# Shaping a nanobody interface with the toxin RelE

The target is the addiction module toxin RelE from the Parcubacteria group, possibly one domain of it: MYIIKESKKFRKSTRKYLRSGRIERENIESIVRILAIGGKLESKHKDHELKGRLQGVRECHMESDLLLLYQMDEENRTLLLINIGSHSELFK

The starting nanobody, numbered sequentially along its chain: QVQLQESGGGLVQAGGSLRLSCTTSGLTSSNYDLSWFRQAPGEEREFVGAIRWRSGRTDYADSVKGRFTISRDNAKNTFYLQMNSLKTEDTAVYYCAAMTLSPSFFSGSKVYWGQGTQVTVSS

Predicted structure:
């Protein structure tokens, strides 16, 4: 069993993009259901681990050129949803 | 307490069909996903398809679109995965999983899954 948690940044960004219609809740849900069981995302999502000071954080591509940042805590069986945004918003 | 049990797996020849069942208990909320996943030896778990409990909307992985269909029998608390035109690459242990959904966001959502049922497709 996995537990899902979200950061305050994730909530704020998600609310923004849902209101604008750039994403739909089901777009996020489809990715989250796969991650929450430790499953492999399809190659189109380009899921990979980040390096440097963000080591341990993973990134995958969503629709509309948005990225999802997340982290898996295998010890506590927790999926942490960190943020959603464009590359420029998330990294500078 | 949520419990999921898969059944209906077995040996089938390529081109054949098989129907898997997922019997649920403890899912009294009307807001959840029921998903099918599979895992072959030495590989990562692969998403197969999902159905929204309330709306009945379905979603499938590209590798199974047009061949697999998810359905539901509310009276039996059972979900089905109908697998047609089976290929040897469909050989795997198949799991059903349920993700509870919040109306607002994901925090506190939980994911439950069963023990799986083996499907073997021979050529």
């Amino acid at each position: 069993m996995y537990i899902i948690k979200e950061s305050k940044k994730f909530r704020k960004s998600t609310r923004k993009y849902l209101r604008s219609g750039r994403i739909e809740r089901e777009n996020i849900e489809s990715i989250v259901r796969i991650l929450a069981i430790g499953g492999k995302l399809e190659s189109k999502h380009k899921d990979h681990e980040l390096k440097g000071r963000l080591q341990g954080v993973r990134e995958c591509h969503m629709e509309s050129d948005l990225l999802l940042l997340y982290q898996m805590d295998e010890e506590n069986r927790t999926l942490l949803l960190i943020n959603i945004g464009s590359h420029s918003e998330l990294f500078k | 307490q949520v419990q999921l049990q898969e059944s209906g797996g077995g040996l089938v020849q390529a081109g054949g069909s098989l129907r898997l069942s997922c019997t649920t208990s403890g899912l009294t909320s009307s807001n959840y996903d029921l998903s099918w996943f599979r895992q072959a030896p030495g590989e990562e778990r692969e998403f197969v398809g999902a159905i929204r409990w309330r709306s009945g909307r379905t979603d499938y992985a590209d590798s199974v679109k047009g061949r697999f269909t998810i359905s539901r029998d509310n009276a039996k608390n059972t979900f089905y995965l109908q697998m047609n035109s089976l290929k040897t690459e469909d050989t795997a242990v198949y799991y059903c999983a349920a993700m509870t959904l919040s109306p607002s966001f994901f925090s506190g959502s939980k994911v439950y899954w069963g023990q799986g049922t083996q499907v073997t497709v021979s050529s």

Every structure and binding outcome here comes from computation, not measurement.

## CDR1 beside target Arg33

Ser35Lys, made in the starting nanobody, is predicted to diminish binding greatly. The binder's small serine rests against target Arg33, whereas the lysine variant cannot be placed reliably. A long, positive side chain next to an arginine probably brings repulsion. The starting design remains the template, the best design so far, on which each candidate is built.

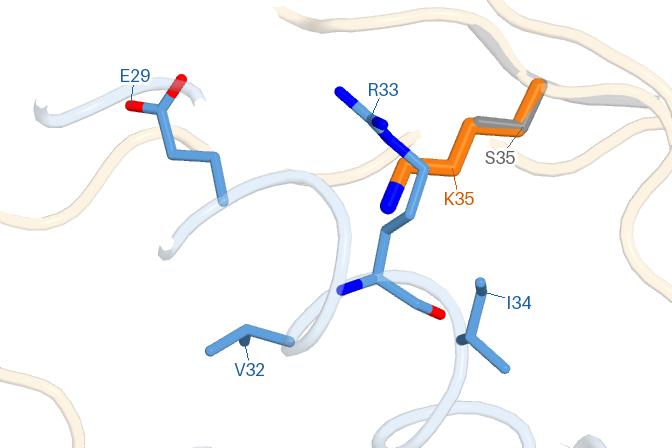
Ser35Lys is overlaid on the template's pose near target Val32 and Arg33, with the old side chain gray, the new one orange and target residues blue. Each close-up shows one of several predicted models, with close polar atoms joined by dashes; the description keeps to bonds found in a majority of the models.

## The CDR3 tip and the target helices

Ser104Tyr leaves predicted binding about the same. The serine's backbone hydrogen bond to target Arg25 disappears, and the tyrosine only grazes target Arg15 and Arg25. The ring seems to find little to bury against, and it is not kept.

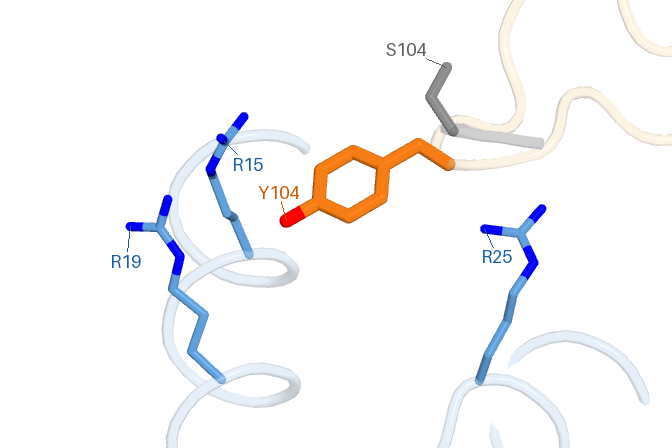
Ser104Tyr is shown with target Arg15, Arg19 and Arg25.

With Phe105Arg + Ser107Glu, the modelled interaction hardly changes. The phenylalanine lies against target Glu6, Arg11, Thr14 and Arg15; arginine gives up that packing and puts a positive charge near Arg11. Binder Glu107 keeps the hydrogen bonds to target Glu6 and adds a salt bridge to Arg11. A loss and a gain may cancel, and the template stays.

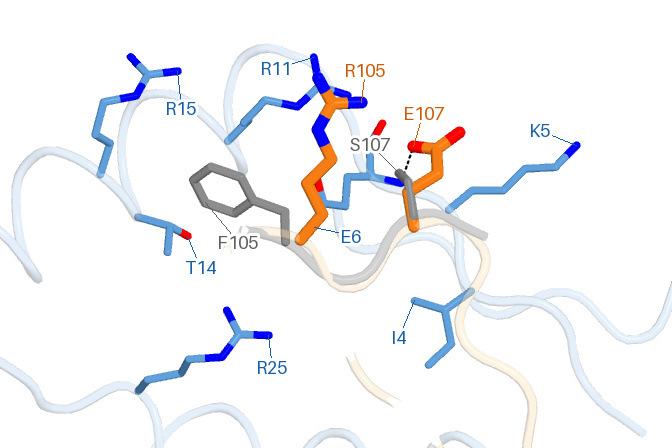
Phe105Arg + Ser107Glu appears beside target Glu6, Arg11, Thr14 and Arg15.

Ser104Glu + Phe106Trp is computed to be roughly neutral. The glutamate forms a salt bridge with target Arg15, while tryptophan occupies much the same pocket as phenylalanine, among target Ile4, Phe10, Ile28 and Val32. The contacts do not explain why the new bridge brings no net gain. The pair is set aside.

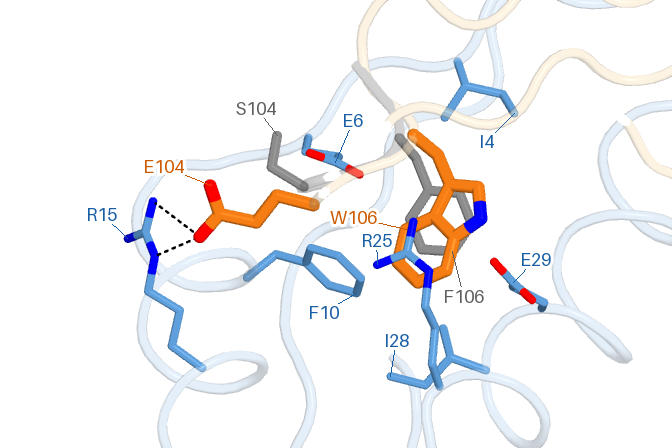
Ser104Glu + Phe106Trp is drawn with target Ile4, Phe10, Arg15 and Ile28.

## CDR1, CDR2 and CDR3 around target Glu29 and Arg33

Asp33Val + Ser102Trp is expected to hurt. Tryptophan leans on target Arg25 and Ile28, where serine made little contact, but valine cannot keep the aspartate's salt bridge to target Arg33. Binder Ser104 also loses its backbone hydrogen bond. These polar losses may outweigh the added packing.

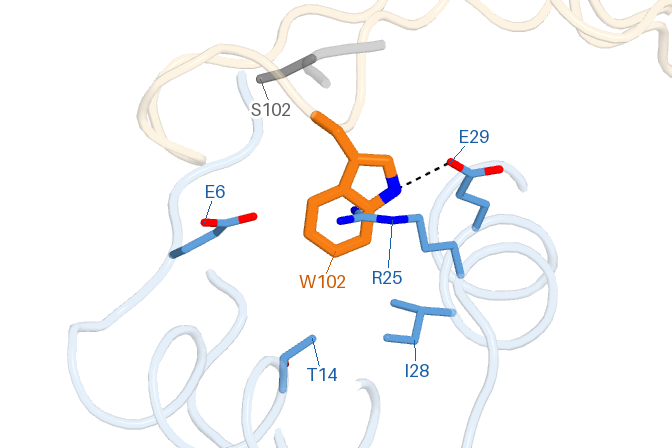
Ser102Trp is shown near target Arg25, Ile28 and Glu29.

The modelled interaction gets much weaker with Arg57His + Met99Gln. In the template, binder Arg57 pairs with target Glu26, and binder Met99 lies against target Arg33. The variant has no dependable pose, so the loss of charge cannot be separated from the loss of a nonpolar contact.

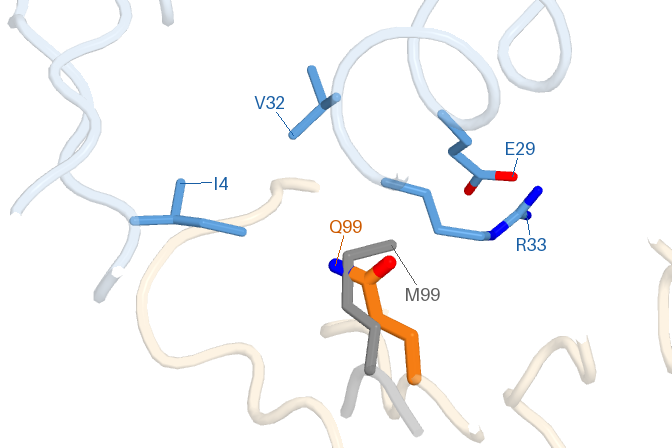
Met99Gln appears with target Ile4, Glu29, Val32 and Arg33.

## The target's N-terminal strand and neighboring helices

Ser107Thr + Ser109Glu is computed to be highly unfavorable. The two serines hydrogen bond to the target strand, at Glu6 and Ile4 respectively, and the variant's placement is uncertain. Glutamate may be too large and charged beside target Ile4, though the branched threonine could also contribute.

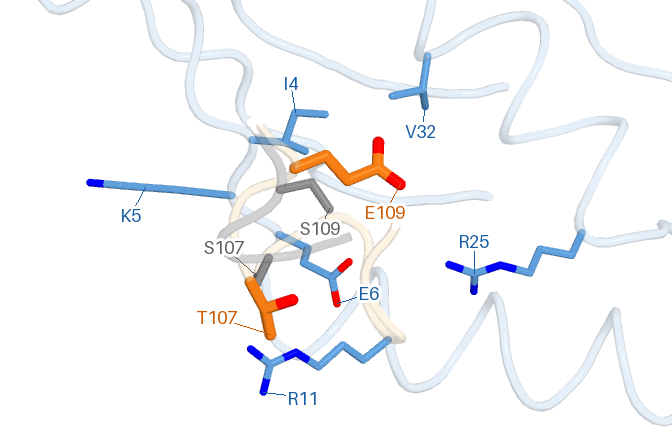
Ser107Thr + Ser109Glu is overlaid on the template's pose along target Ile4, Lys5 and Glu6.

Asp33Ser + Gly108Leu is predicted to diminish binding sharply. It removes an acidic partner of target Arg33 and adds bulk where the binder's backbone pairs with that of target Ile4. No trustworthy pose emerges, and either substitution could be responsible.

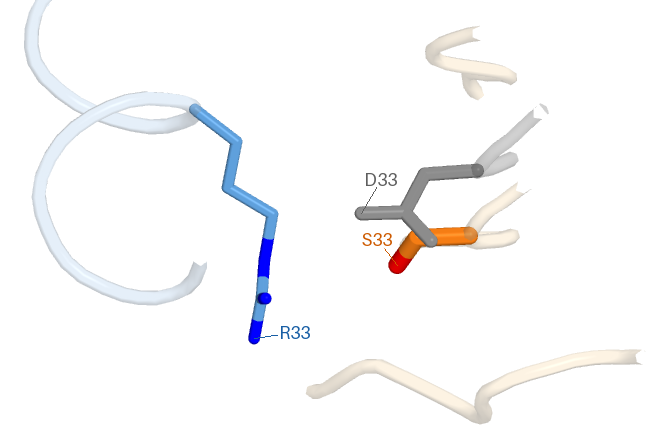
Asp33Ser is drawn beside target Arg33.

Arg52Lys + Ser107Asp is predicted to boost binding. Lysine keeps the arginine's salt bridge to target Glu29, though not the one to Glu26. Aspartate preserves the serine's hydrogen bonds to target Glu6, despite their like charges, and adds a salt bridge to target Arg11. Binder Phe105 also trades its contact with target Arg11 for Phe10, Arg25 and Ile28. The new bridge plausibly helps, but neither substitution is tested alone. Both enter the template.

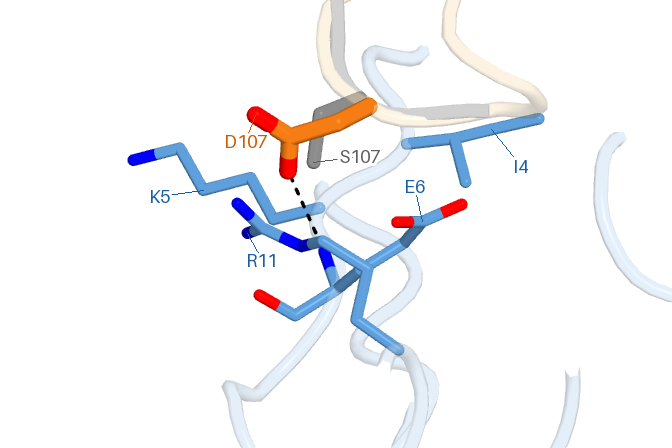
Ser107Asp is shown with target Lys5, Glu6 and Arg11.

With Ser109Glu + Val111Leu, the modelled interaction becomes far weaker. Binder Ser109 and Val111 pair backbone to backbone with target Ile4 and Tyr2, and the valine touches target Ala36. The variant cannot be positioned with confidence. Both candidates containing Ser109Glu fare badly, which casts suspicion on it without clearing the leucine.

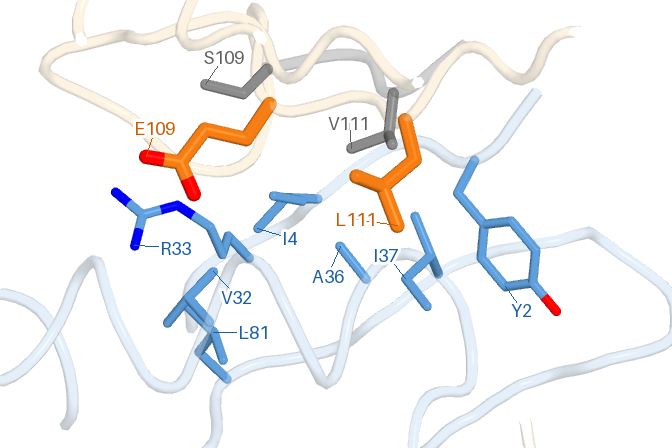
Ser109Glu + Val111Leu is overlaid on the template's pose near target Tyr2, Ile4 and Ala36.

Arg57Thr + Val111Tyr is expected to hurt severely. Binder Arg57 has no stable target contact in this template, so the likelier cause is the large ring at position 111, which may disrupt pairing with target Tyr2. There is no reliable pose to confirm this.

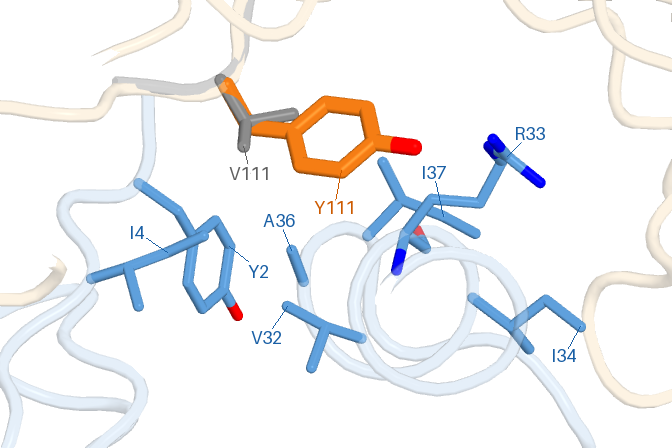
Val111Tyr is overlaid on the template's pose beside target Tyr2, Ala36 and Ile37.

## CDR3 facing target Arg11 and Arg15

Ser104Glu makes the modelled interaction much stronger. The serine has no persistent contact in this template, whereas glutamate forms a salt bridge with target Arg15 and a backbone hydrogen bond to Arg25. Binder Phe105 gains contact with target Arg11 and Arg15, although binder Asp107 loses its bridge to Arg11.

An acid appears to suit this arginine-rich surface. Yet the same substitution was neutral alongside Phe106Trp in the starting design, so its benefit probably depends on the surrounding residues. Glu104 joins the template.

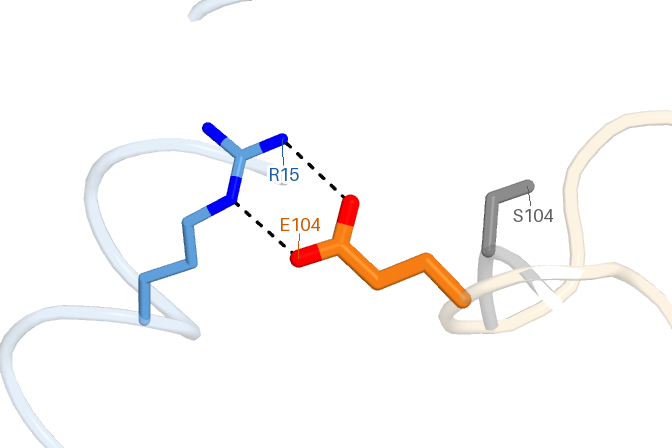
Ser104Glu appears next to target Arg15.

Phe105Trp is computed to be unfavorable. Tryptophan retains contact with target Glu6, Arg11, Thr14 and Arg15 but loses Leu18. Binder Glu104 also loses its salt bridge, and binder Phe106 its contact with target Ile4. The larger ring seems to unsettle its neighbors, and phenylalanine stays.

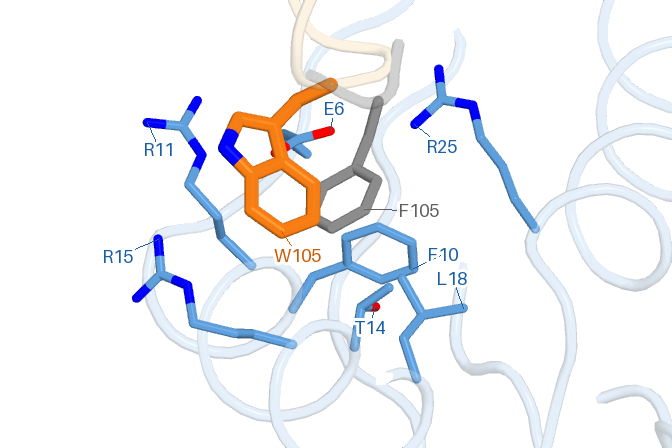
Phe105Trp is drawn among target Arg11, Thr14, Arg15 and Leu18.

Phe105Tyr + Phe106Asp is predicted to diminish binding drastically. Tyrosine makes only a backbone hydrogen bond to target Arg11, and aspartate leaves the hydrophobic pocket that binder Phe106 filled. The whole pose shifts, and the salt bridge to target Arg15 breaks. Burying a carboxylate is costly, so the aspartate is the likelier cause, though it is not tested alone.

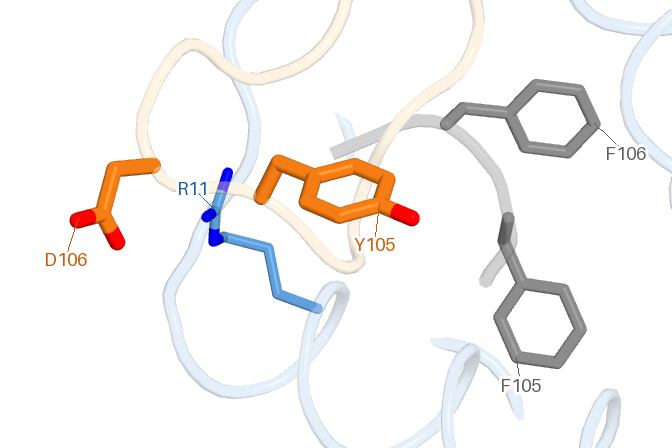
Phe105Tyr + Phe106Asp is shown near target Arg11, with the old binder overlaid on the new pose.

For Phe105Ile + Asp107Glu, the modelled interaction gets weaker. Of the phenylalanine's packing partners, isoleucine keeps only target Thr14, and the backbone hydrogen bond to target Arg25 passes to it from binder Glu104. The glutamate at 107 largely reproduces the aspartate's contacts, which points to the missing ring as the main cost.

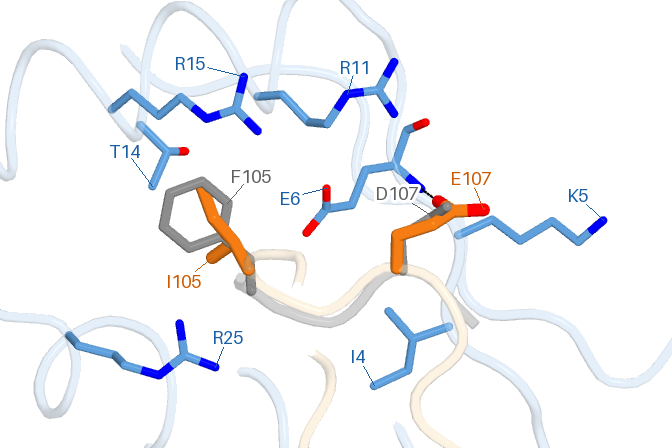
Phe105Ile + Asp107Glu appears with target Lys5, Glu6, Thr14 and Arg25.

## Target Arg33 and the CDR3 binding surface

Asp59Trp + Asp107Arg is expected to hurt greatly. Tryptophan touches target Glu26 and Arg33 but forfeits the salt bridge to Arg33. The new arginine loses the hydrogen bonds to target Glu6 and sits near the like charge of target Arg11. Both substitutions plausibly spoil the charge match, and neither is kept.

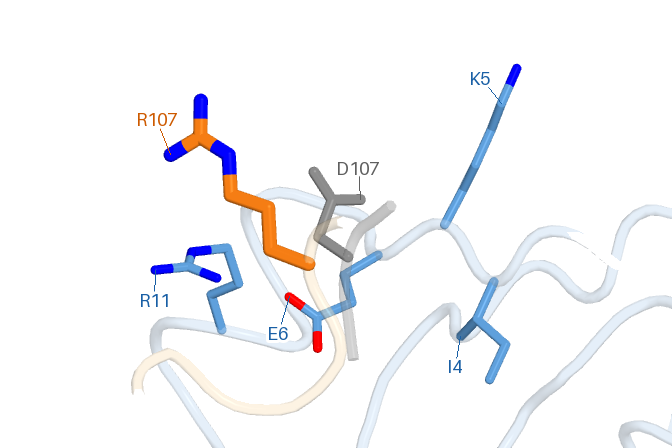
Asp107Arg is drawn with target Lys5, Glu6 and Arg11.

Ser35Gln + Phe106Trp is expected to help. Glutamine keeps the serine's contact with target Arg33, hydrogen bonds to that residue's backbone and reaches target Ile37. Unlike lysine, it offers length without positive charge. Tryptophan fills the phenylalanine's pocket and keeps the backbone hydrogen bond to target Glu6, though it no longer touches target Leu81. The new contacts suggest a role for glutamine, but the credit cannot be divided. Both are carried forward.

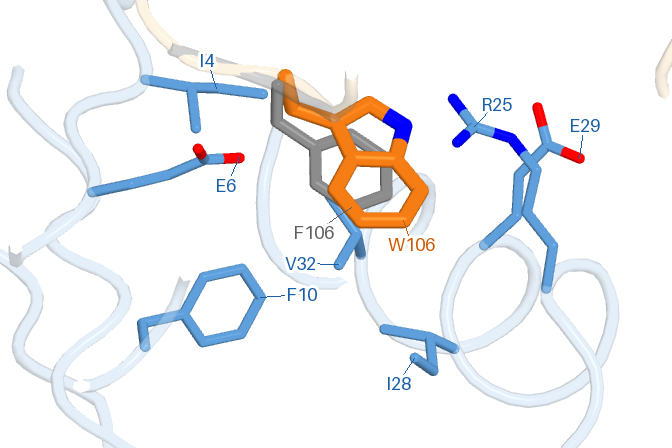
Phe106Trp is shown among target Ile4, Phe10, Ile28 and Val32.

## The whole interface

The best design carries Ser35Gln + Arg52Lys + Ser104Glu + Phe106Trp + Ser107Asp. Its interface is modelled with confidence, and its predicted binding is far stronger than that of the starting nanobody.

Its sequence: QVQLQESGGGLVQAGGSLRLSCTTSGLTSSNYDLQWFRQAPGEEREFVGAIKWRSGRTDYADSVKGRFTISRDNAKNTFYLQMNSLKTEDTAVYYCAAMTLSPEFWDGSKVYWGQGTQVTVSS

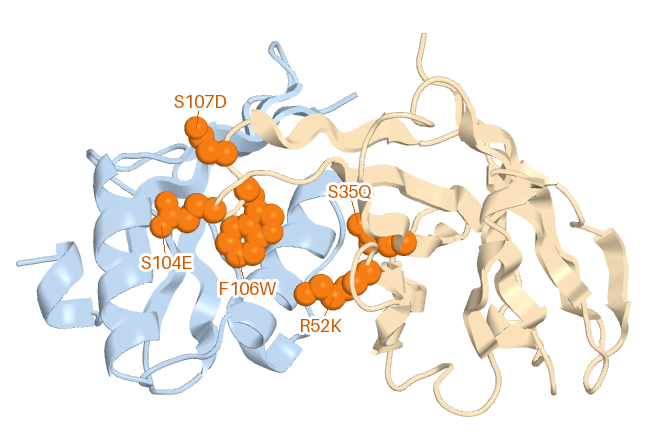
The final complex shows the target in pale blue and the binder in pale orange, with side chains that differ from the start as orange spheres.

The predictions favor a binder with an aromatic pair in CDR3: phenylalanine at 105 against the target helix bearing Arg11 and Arg15, and phenylalanine or tryptophan at 106 in the hydrophobic pocket. Acids flank this pair, with Glu104 reaching target Arg15 and Asp107 hydrogen bonding to target Glu6. Binder Gly108, Ser109 and Val111 pair with the target strand and seem best left compact, although larger residues are tested there only in combinations.

Around target Arg33, the predictions favor neutral Gln35 and acidic Asp33 and Asp59 on the binder, while binder Lys52 meets target Glu26 and Glu29 in the final model. Framework residues Phe37, Arg45, Phe47 and Trp113 cover target Ile34 and Ile37, but are never varied. The predictions argue against lysine at 35, a charge in the pocket at 106, replacing the phenylalanine at 105, added bulk along the paired strand, and removing acids that face the target's arginines.